Researcher: The target is the PB1 domain of rice auxin-responsive protein IAA9: ANYVKVKKEGDAIGRKVDLALHSSYDELAATLARMFPTNDHQGEKKMANDDHGDAAGPVVTYEDGDGDWMLVGDVPWDDFARSVKRLKILG

The starting antibody Fv, numbered sequentially along each chain, is: VH: EVQLQQSGPELVKPGASVKISCKASGYTSTDYSMNWMKQSPEKSLEWIGEIFPGDGKTTDNQKFKAKATLTVDKSSSTAYMQLKSLTSEDSAVYYCARIPRYYWGQGTSVTVSS VL: DIVLTQSPASLAVSLGQRATISCRASESLRLLSIYVLQWYQQKPGQPPKVLIYAASLLRSGVPARFSGSGSGTDFSLNIHPVEEDDIAMYFCQQLRSSPLTFGGGTKLEIK

Predicted complex (target, then binder):
């Protein structure tokens, strides 16, 4: 197990994600979407018939090994999984 | 100051091997991967792979798997790339880079002359 | 492998005008709420320098006349107004998946 704390801005309570159960950013994104659903994700995913112009999700940042906050996606998955201390979902 | 200092130019014969070094300073080298890129004379860039100095693990571009071997010496904060069985197609400028925050070495020119 | 196709290969622009460089990806570069595409400037004899990350975010110290836009598979780098210091090669790069790949480059010249 490799638990990482996740907190959404404005939420009183954080959660945990077990990164050992994830092997890609796509898997992490699915987990975060499930843990932090939005009002418009039902039905309004729309069969979005293309994947451009549909990135309405929140910005996710992570604290790296130096304590700096970085943008999730700034490195390949293997780099991220080795360095992440915790996650913060903005907005 | 984050700096990546690469070894100097190499002029080598076909069939030989060369080992390029990249010395990191200004940060804790075991906290970040080291990436290697090839820039051909026509300016195209290709990612060769990366190495994690903390555990020595590599992720390689399959295209370069038989050509390049990545290693690291943690005590000297120095990463290495060995290129073997050199041909004229290997003549290029090679860069090391730390992808997070995007620090690049100055480049190492390798010229394979027949 | 994700293929990045840049266009044009070469571009000549008058000082003070707009330069637009296109990068098209063979598959979506979306990751969560961002697009994982970087733009680089490379002057002769120098390593590449990052201008834009996450498709549209300006790297610290880069002049505001550089901007990035796009989504999904279609991205652009804009330079407005073009200055003499902008003569360089420009590359896009994706970090969405391994192997990391680059566009073929665009040479910008002043006409």
């Amino acid at each position: 197990a490799n638990y990482v704390k996740v907190k959404k801005e404005g939420d009183a309570i954080g959660r945990k994600v077990d990164l050992a159960l994830h092997s890609s950013y796509d898997e992490l994104a699915a987990t975060l979407a499930r843990m932090f659903p939005t009002n418009d994700h039902q039905g309004e995913k729309k069969m979005a018939n293309d994947d451009h112009g549909d990135a309405a999700g929140p910005v996710v940042t992570y604290e790296d090994g130096d304590g700096d906050w970085m943008l999730v996606g700034d490195v390949p998955w293997d780099d991220f999984a080795r360095s992440v201390k915790r996650l913060k979902i903005l907005g | 100051e984050v700096q990546l200092q690469q070894s100097g130019p190499e002029l080598v014969k076909p069939g030989a091997s060369v080992k390029i070094s990249c010395k990191a300073s200004g940060y804790t080298s075991t906290d970040y991967s080291m990436n290697w890129m090839k820039q051909s004379p026509e300016k195209s860039l290709e990612w060769i792979g990366e190495i994690f100095p903390g555990d020595g693990k590599t992720t390689d571009n399959q295209k370069f798997k038989a050509k390049a071997t990545l290693t690291v010496d943690k005590s000297s904060s120095t990463a290495y790339m060995q290129l073997k069985s050199l041909t004229s197609e290997d003549s290029a400028v090679y860069y090391c880079a730390r992808i997070p925050r995007y620090y690049w070495g100055q480049g190492t020119s390798v010229t394979v002359s027949s | 492998d994700i293929v990045l196709t840049q266009s044009p290969a070469s571009l000549a622009v008058s000082l003070g005008q707009r330069a637009t460089i296109s990068c098209r990806a063979s598959e979506s570069l979306r990751l969560l709420s961002i697009y994982v595409l970087q733009w680089y400037q490379q002057k002769p004899g120098q390593p590449p320098k990052v201008l834009i990350y996450a498709a549209s975010l300006l790297r610290s110290g880069v002049p505001a006349r550089f901007s990035g836009s796009g989504s999904g598979t279609d991205f652009s780098l804009n330079i407005h107004p073009v200055e003499e210091d902008d003569i360089a090669m420009y590359f896009c790069q994706q970090l969405r998946s391994s192997p990391l790949t680059f566009g073929g480059g665009t040479k910008l010249e002043i006409k």

Modeller: The structures and the effects on binding are all computed predictions, not measurements.

Researcher: Heavy Ser33 hydrogen-bonds to target Asp79, and light Leu32 rests against target Ala29 and Val60. How does binding fare with heavy Ser33→Ile and light Leu32→Lys?

Modeller: Predicted binding is greatly impaired, and no reliable binding arrangement emerges. Isoleucine cannot make serine's side-chain hydrogen bond, and lysine brings charge to a greasy patch, so either could be responsible.

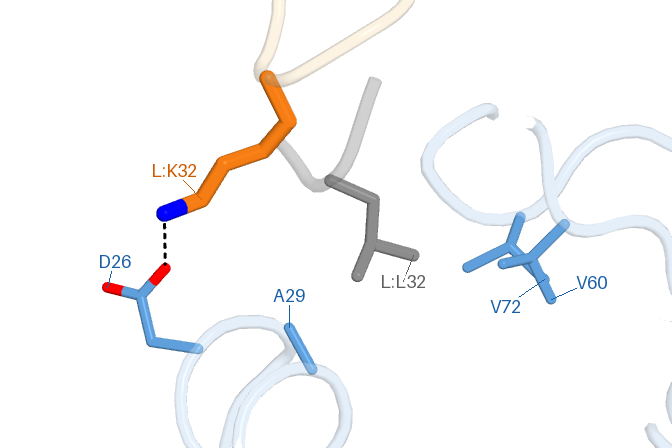
Light Leu32→Lys near target Ala29 and Val60, with the old side chain gray, the new one orange and target residues blue. The close-ups each come from a single predicted structure, whose polar contacts are dashed; a bond that most other predictions lack is treated as absent in the text.

Researcher: Light Arg30, in CDR-L1, only grazes target Asp51 and Ala55. How does Arg30→Lys compare with the parent?

Modeller: It probably matches the parent, which stays. Lysine hydrogen-bonds to the backbone of target Asp54, while heavy Tyr102 loses its bond to the target's Asp74 backbone. Keeping the charge at a peripheral position seems to change little overall.

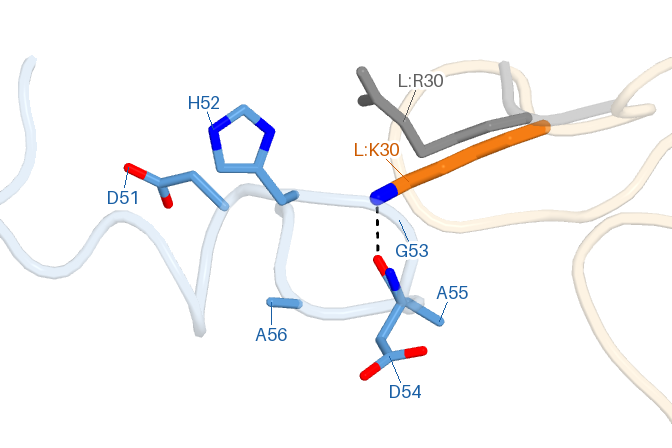
Light Arg30→Lys beside the target stretch from Asp51 to Ala56.

Researcher: Does light Leu32→Met, against target Ala29 and Val60, help, hurt or do neither?

Modeller: It is predicted to be neutral and is not kept. Methionine retains those contacts and also reaches target Tyr25 and Val72. The patch apparently accepts another flexible hydrophobic side chain without rewarding its longer reach.

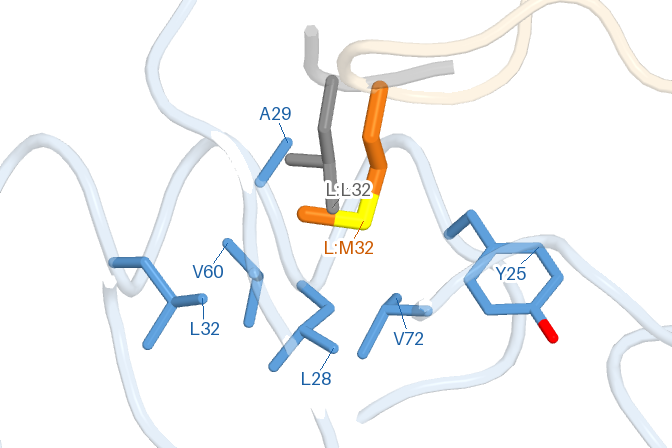
Light Leu32→Met among target Tyr25, Ala29, Val60 and Val72.

Researcher: Light Ile34 sits against target Leu71, which light Leu57 just brushes. What follows from Ile34→Phe with Leu57→Trp?

Modeller: Binding is predicted to weaken, and the variant finds no dependable placement. Two larger rings may crowd the strand carrying target Leu71, though I cannot separate their effects.

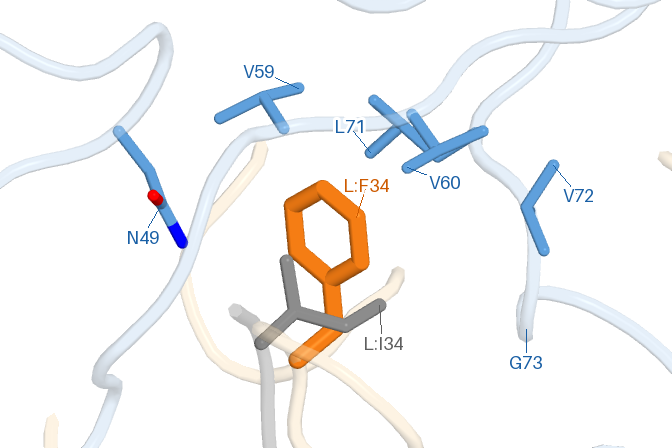
Light Ile34→Phe near target Val60, Leu71 and Val72.

Researcher: Heavy Tyr32 hydrogen-bonds to target Asp64 and Asp66, and heavy Asp55 forms a salt bridge with target Arg82. How does Tyr32→Phe with Asp55→Thr compare?

Modeller: It probably underperforms the parent, and its position on the target is uncertain. Phenylalanine lacks the hydroxyl and threonine lacks the charge, so either lost polar interaction could explain it.

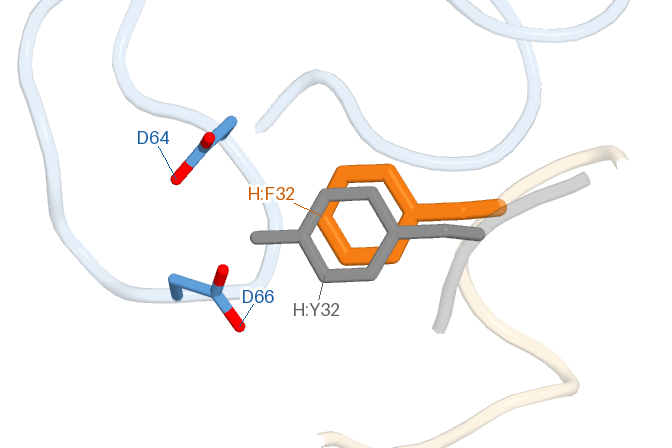
Heavy Tyr32→Phe beside target Asp64 and Asp66.

Researcher: Heavy Phe52, in CDR-H2, lies against Asp78, Asp79 and Arg82 on a target helix. How do you rate Phe52→Glu?

Modeller: It hurts badly in the prediction, leaving no convincing complex. Glutamate might seem a partner for target Arg82, but it removes the ring and puts negative charge beside two aspartates, which probably repel it.

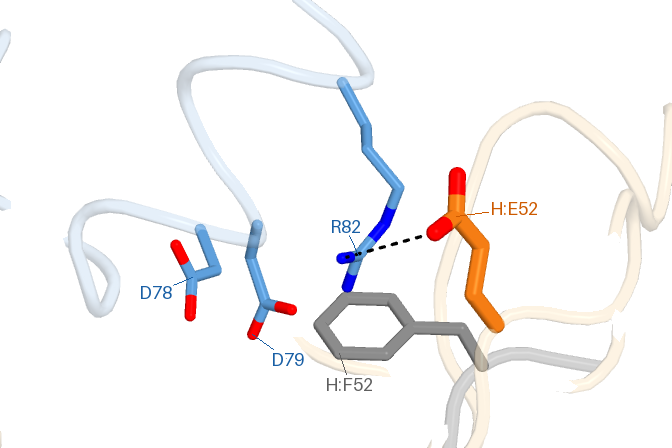
Heavy Phe52→Glu beside target Asp78, Asp79 and Arg82.

Researcher: Light Leu95, in CDR-L3, makes only glancing contact with target Asp74 and Pro76. What does Leu95→His do to binding?

Modeller: It improves predicted binding, and this variant becomes the parent. Histidine hydrogen-bonds to the backbone of target Gly73, Asp74 and Val75, and nestles against Val75 and Pro76. The loop's exposed backbone likely suits a ring that can both pack and make polar contacts. Elsewhere, a like-charge encounter between heavy Lys57 and target Arg82 disappears.

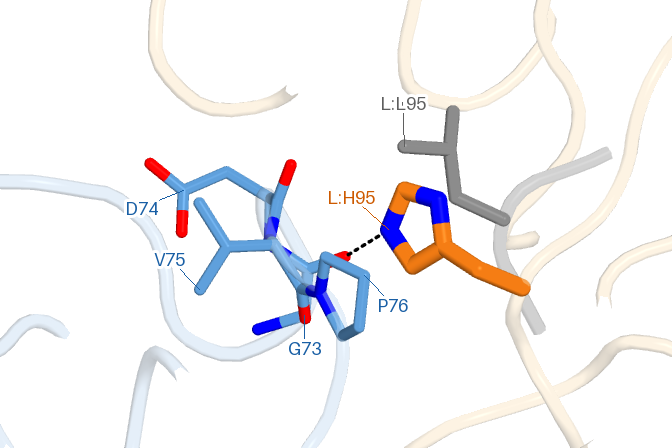
Light Leu95→His along target Gly73, Asp74, Val75 and Pro76.

Researcher: Heavy Pro100 now contacts target Val75 and Asp79, while light Ser97 has no lasting partner. How does heavy Pro100→Ser with light Ser97→Lys compare?

Modeller: It probably outperforms the parent, and both substitutions carry forward. Serine only skims target Val75 and lysine only skims target Asp26, though light His95 gains packing on target Asp74. These contacts do not readily explain the gain. Added positive charge near an acidic surface or a more flexible CDR-H3 might contribute.

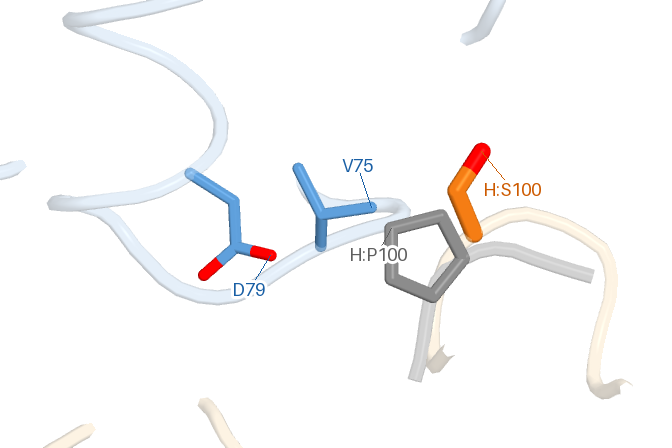
Heavy Pro100→Ser near target Val75 and Asp79.

Researcher: Does heavy Phe52→Tyr, against target Asp78, Asp79 and Arg82, help or hurt?

Modeller: It is predicted to hurt. Tyrosine stays against target Arg82 but loses both aspartates. Even an added hydroxyl seems to disturb how the ring sits on this helix.

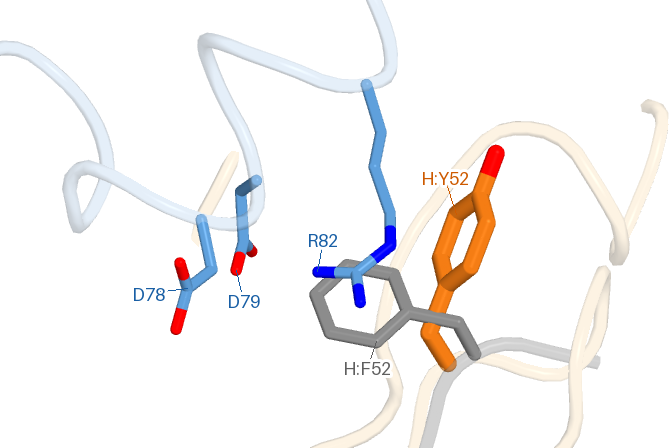
Heavy Phe52→Tyr next to target Asp78, Asp79 and Arg82.

Researcher: Heavy Asp55 pairs with target Arg82. Heavy Arg101, in CDR-H3, pairs with target Asp68 and leans on Met70. What is the outcome of Asp55→His with Arg101→Gly?

Modeller: Modelled binding drops sharply. Histidine hardly reaches target Arg82, and glycine holds no steady contact. Losing both salt bridges and the methionine packing is the likely cause, but each substitution's share is unknown.

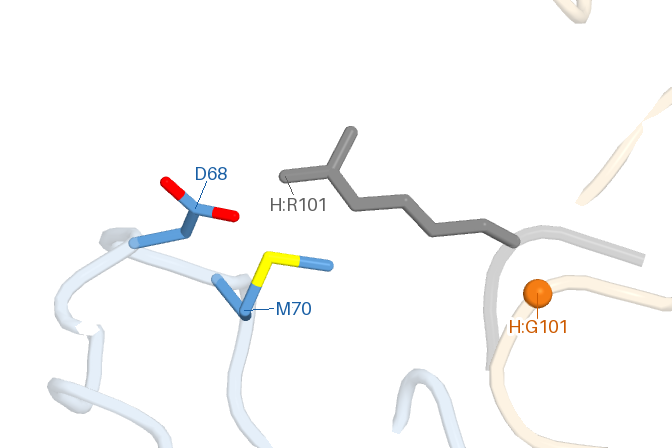
Heavy Arg101→Gly beside target Asp68 and Met70.

Researcher: Light Ser33 touches target Gly57 and Val59 and hydrogen-bonds to the Pro58 backbone. How does light Ser33→Leu compare when joined by heavy Phe52→His, at the helix contact?

Modeller: It probably falls far below the parent. Leucine lies along target Gly57, Pro58 and Val59 without the hydrogen bond, while histidine keeps only target Arg82. The histidine repeats the packing loss seen with tyrosine, but the leucine may also contribute.

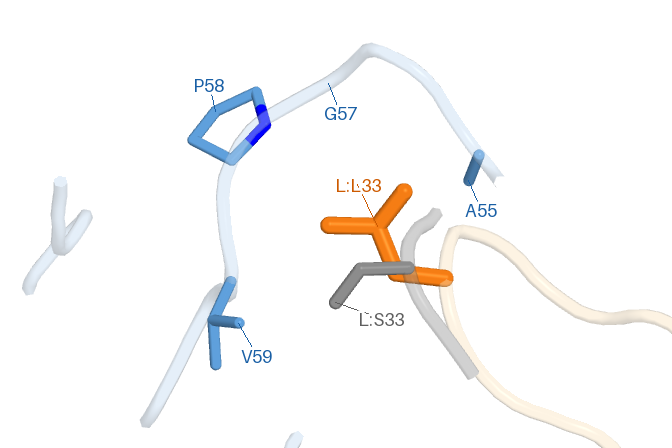
Light Ser33→Leu near target Gly57, Pro58 and Val59.

Researcher: Heavy Asp31 sits close to the like-charged target Asp66. How do you rate heavy Asp31→Ser with light Ser33→Arg, at that same Pro58 loop?

Modeller: The pair is predicted to be neutral, so neither is kept. Heavy Ser31 removes the repulsion but finds no partner. Light Arg33 spreads over target Ala55, Gly57, Pro58 and Val59, with a backbone-to-backbone hydrogen bond to Pro58. The loop seems able to accommodate a long side chain, although opposing effects could be cancelling.

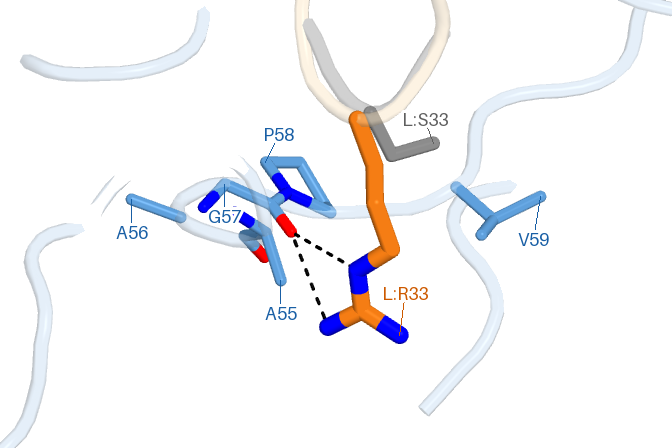
Light Ser33→Arg along the target loop from Ala55 to Val59.

Researcher: In the parent, heavy Asp31 is still near target Asp66, and heavy Tyr32 hydrogen-bonds to that residue. What does Asp31→Ser with Tyr32→Arg do?

Modeller: Predicted binding improves, making this the new parent. Arginine forms salt bridges with target Asp64 and Asp79 and hydrogen-bonds to Tyr62 and Ser83. Serine also bonds to target Ser83, and heavy Ile99 gains contact with target Val75. A long, positive side chain plausibly suits this acidic site between strand and helix, though it is not tested without the serine.

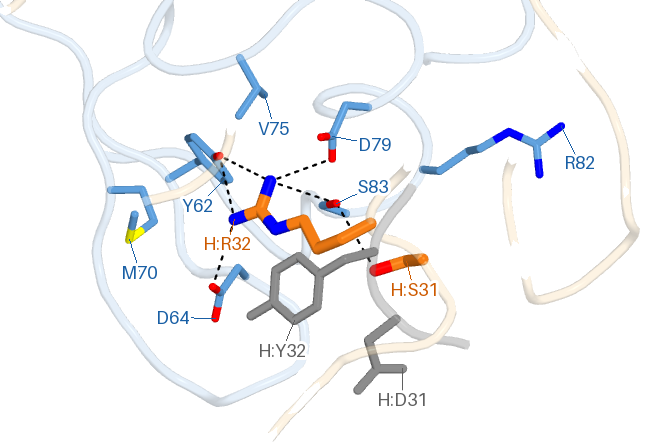
Heavy Tyr32→Arg and Asp31→Ser among target Tyr62, Asp64, Asp79 and Ser83.

Researcher: Heavy Phe52 still covers target Asp78, Asp79 and Arg82. How does Phe52→Asn compare with this parent?

Modeller: It probably underperforms. Asparagine touches only target Arg82, and heavy Ser33 loses its hydrogen bond to target Asp79. A new bond from heavy Ser29 to target Asp66 apparently does not compensate. Every replacement here is more polar than phenylalanine, suggesting that its nonpolar ring fits best despite the charged neighbours.

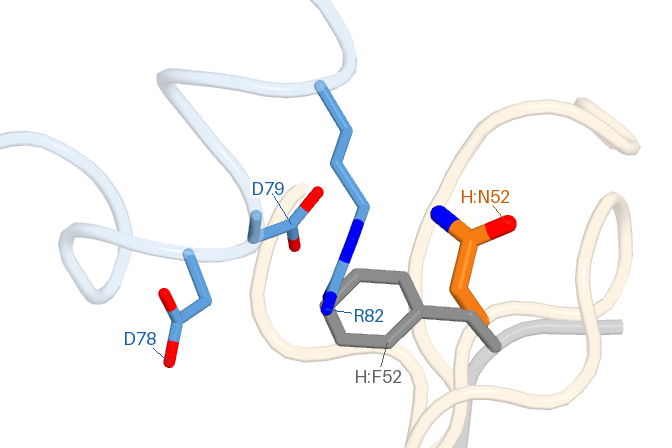
Heavy Phe52→Asn facing target Asp78, Asp79 and Arg82.

Researcher: Light Leu57, in CDR-L2, has only slight contact with target Leu71. Does Leu57→Val help or hurt?

Modeller: Neither, by prediction, and the parent stays. The shorter valine loses that contact, which was probably contributing little.

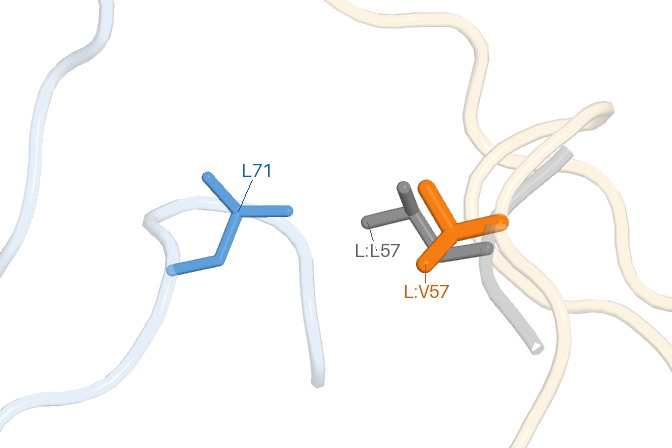
Light Leu57→Val near target Leu71.

Researcher: Light Tyr35 now just grazes target Gly53. What happens with Tyr35→Leu?

Modeller: Predicted binding is essentially unchanged, and leucine is not kept. It has no consistent target partner, so the aromatic ring seems dispensable at this edge.

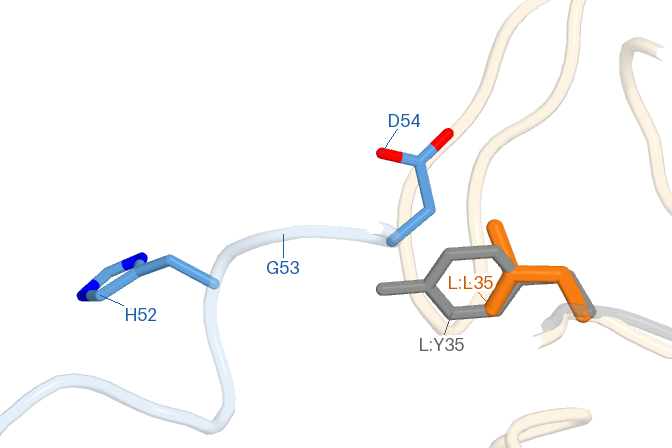
Light Tyr35→Leu near target His52, Gly53 and Asp54.

Researcher: Heavy Arg101 contacts target Asp68 and Met70, and light His95 grips the target loop from Gly73 to Pro76. How does heavy Arg101→Lys with light His95→Arg compare?

Modeller: It probably underperforms the parent. Lysine keeps its predecessor's contacts and adds salt bridges to target Asp64 and Asp66. Arginine pairs with target Asp74 but gives up the Gly73 backbone bond and the loop packing. Light Lys97 also loses a salt bridge it has by now formed with target Asp26. New charge pairs may not make up for a close fit, though neither substitution is isolated.

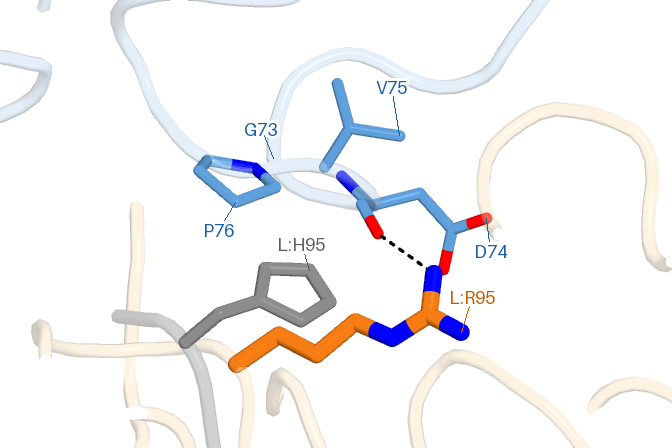
Light His95→Arg beside target Gly73, Asp74, Val75 and Pro76.

Researcher: Which design is best overall?

Modeller: The current parent, carrying heavy Asp31→Ser, Tyr32→Arg and Pro100→Ser with light Leu95→His and Ser97→Lys. It is predicted to bind far better than the start, with a confidently modelled interface.

Its sequence is: VH: EVQLQQSGPELVKPGASVKISCKASGYTSTSRSMNWMKQSPEKSLEWIGEIFPGDGKTTDNQKFKAKATLTVDKSSSTAYMQLKSLTSEDSAVYYCARISRYYWGQGTSVTVSS VL: DIVLTQSPASLAVSLGQRATISCRASESLRLLSIYVLQWYQQKPGQPPKVLIYAASLLRSGVPARFSGSGSGTDFSLNIHPVEEDDIAMYFCQQHRKSPLTFGGGTKLEIK

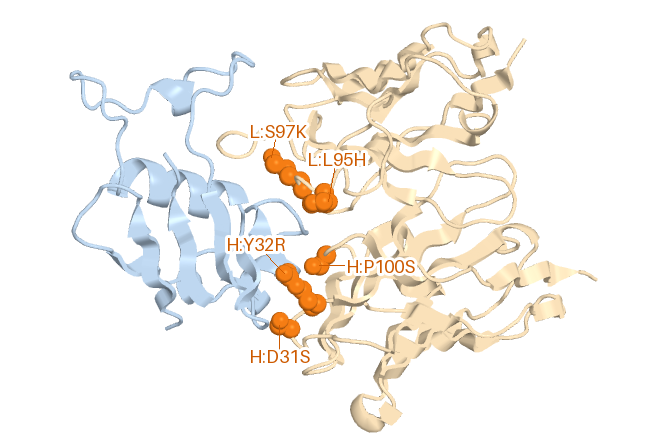
The final complex, with the target pale blue, the binder pale orange and side chains that differ from the start as orange spheres.

Researcher: What does this target want from a binder?

Modeller: The predictions favor positive side chains facing its aspartates: heavy Arg32 at target Asp64 and Asp79, heavy Arg101 at Asp68, and light Arg96 and Lys97 at Asp26. On the helix, they favor heavy Phe52, flanked by heavy Ser33 bonding to target Asp79 and heavy Asp55 pairing with Arg82. Heavy Ser31 adds a small polar partner for target Ser83. Several of these preferences rest on paired substitutions or modelled contacts alone.

The target loop from Gly73 to Pro76 favors light His95, which combines packing with backbone hydrogen bonds. Light Leu31, Leu32 and Ile34 supply moderate-sized hydrophobic side chains for target Tyr25, Ala29, Val60 and Leu71, while light positions 30, 35 and 57 tolerate the modest individual changes tried.

The predictions argue against polar replacements for heavy Phe52, especially acidic ones. More tentatively, they discourage paired bulky rings near target Leu71, removing the heavy chain's salt bridges, and trading snug packing for extra charge pairs.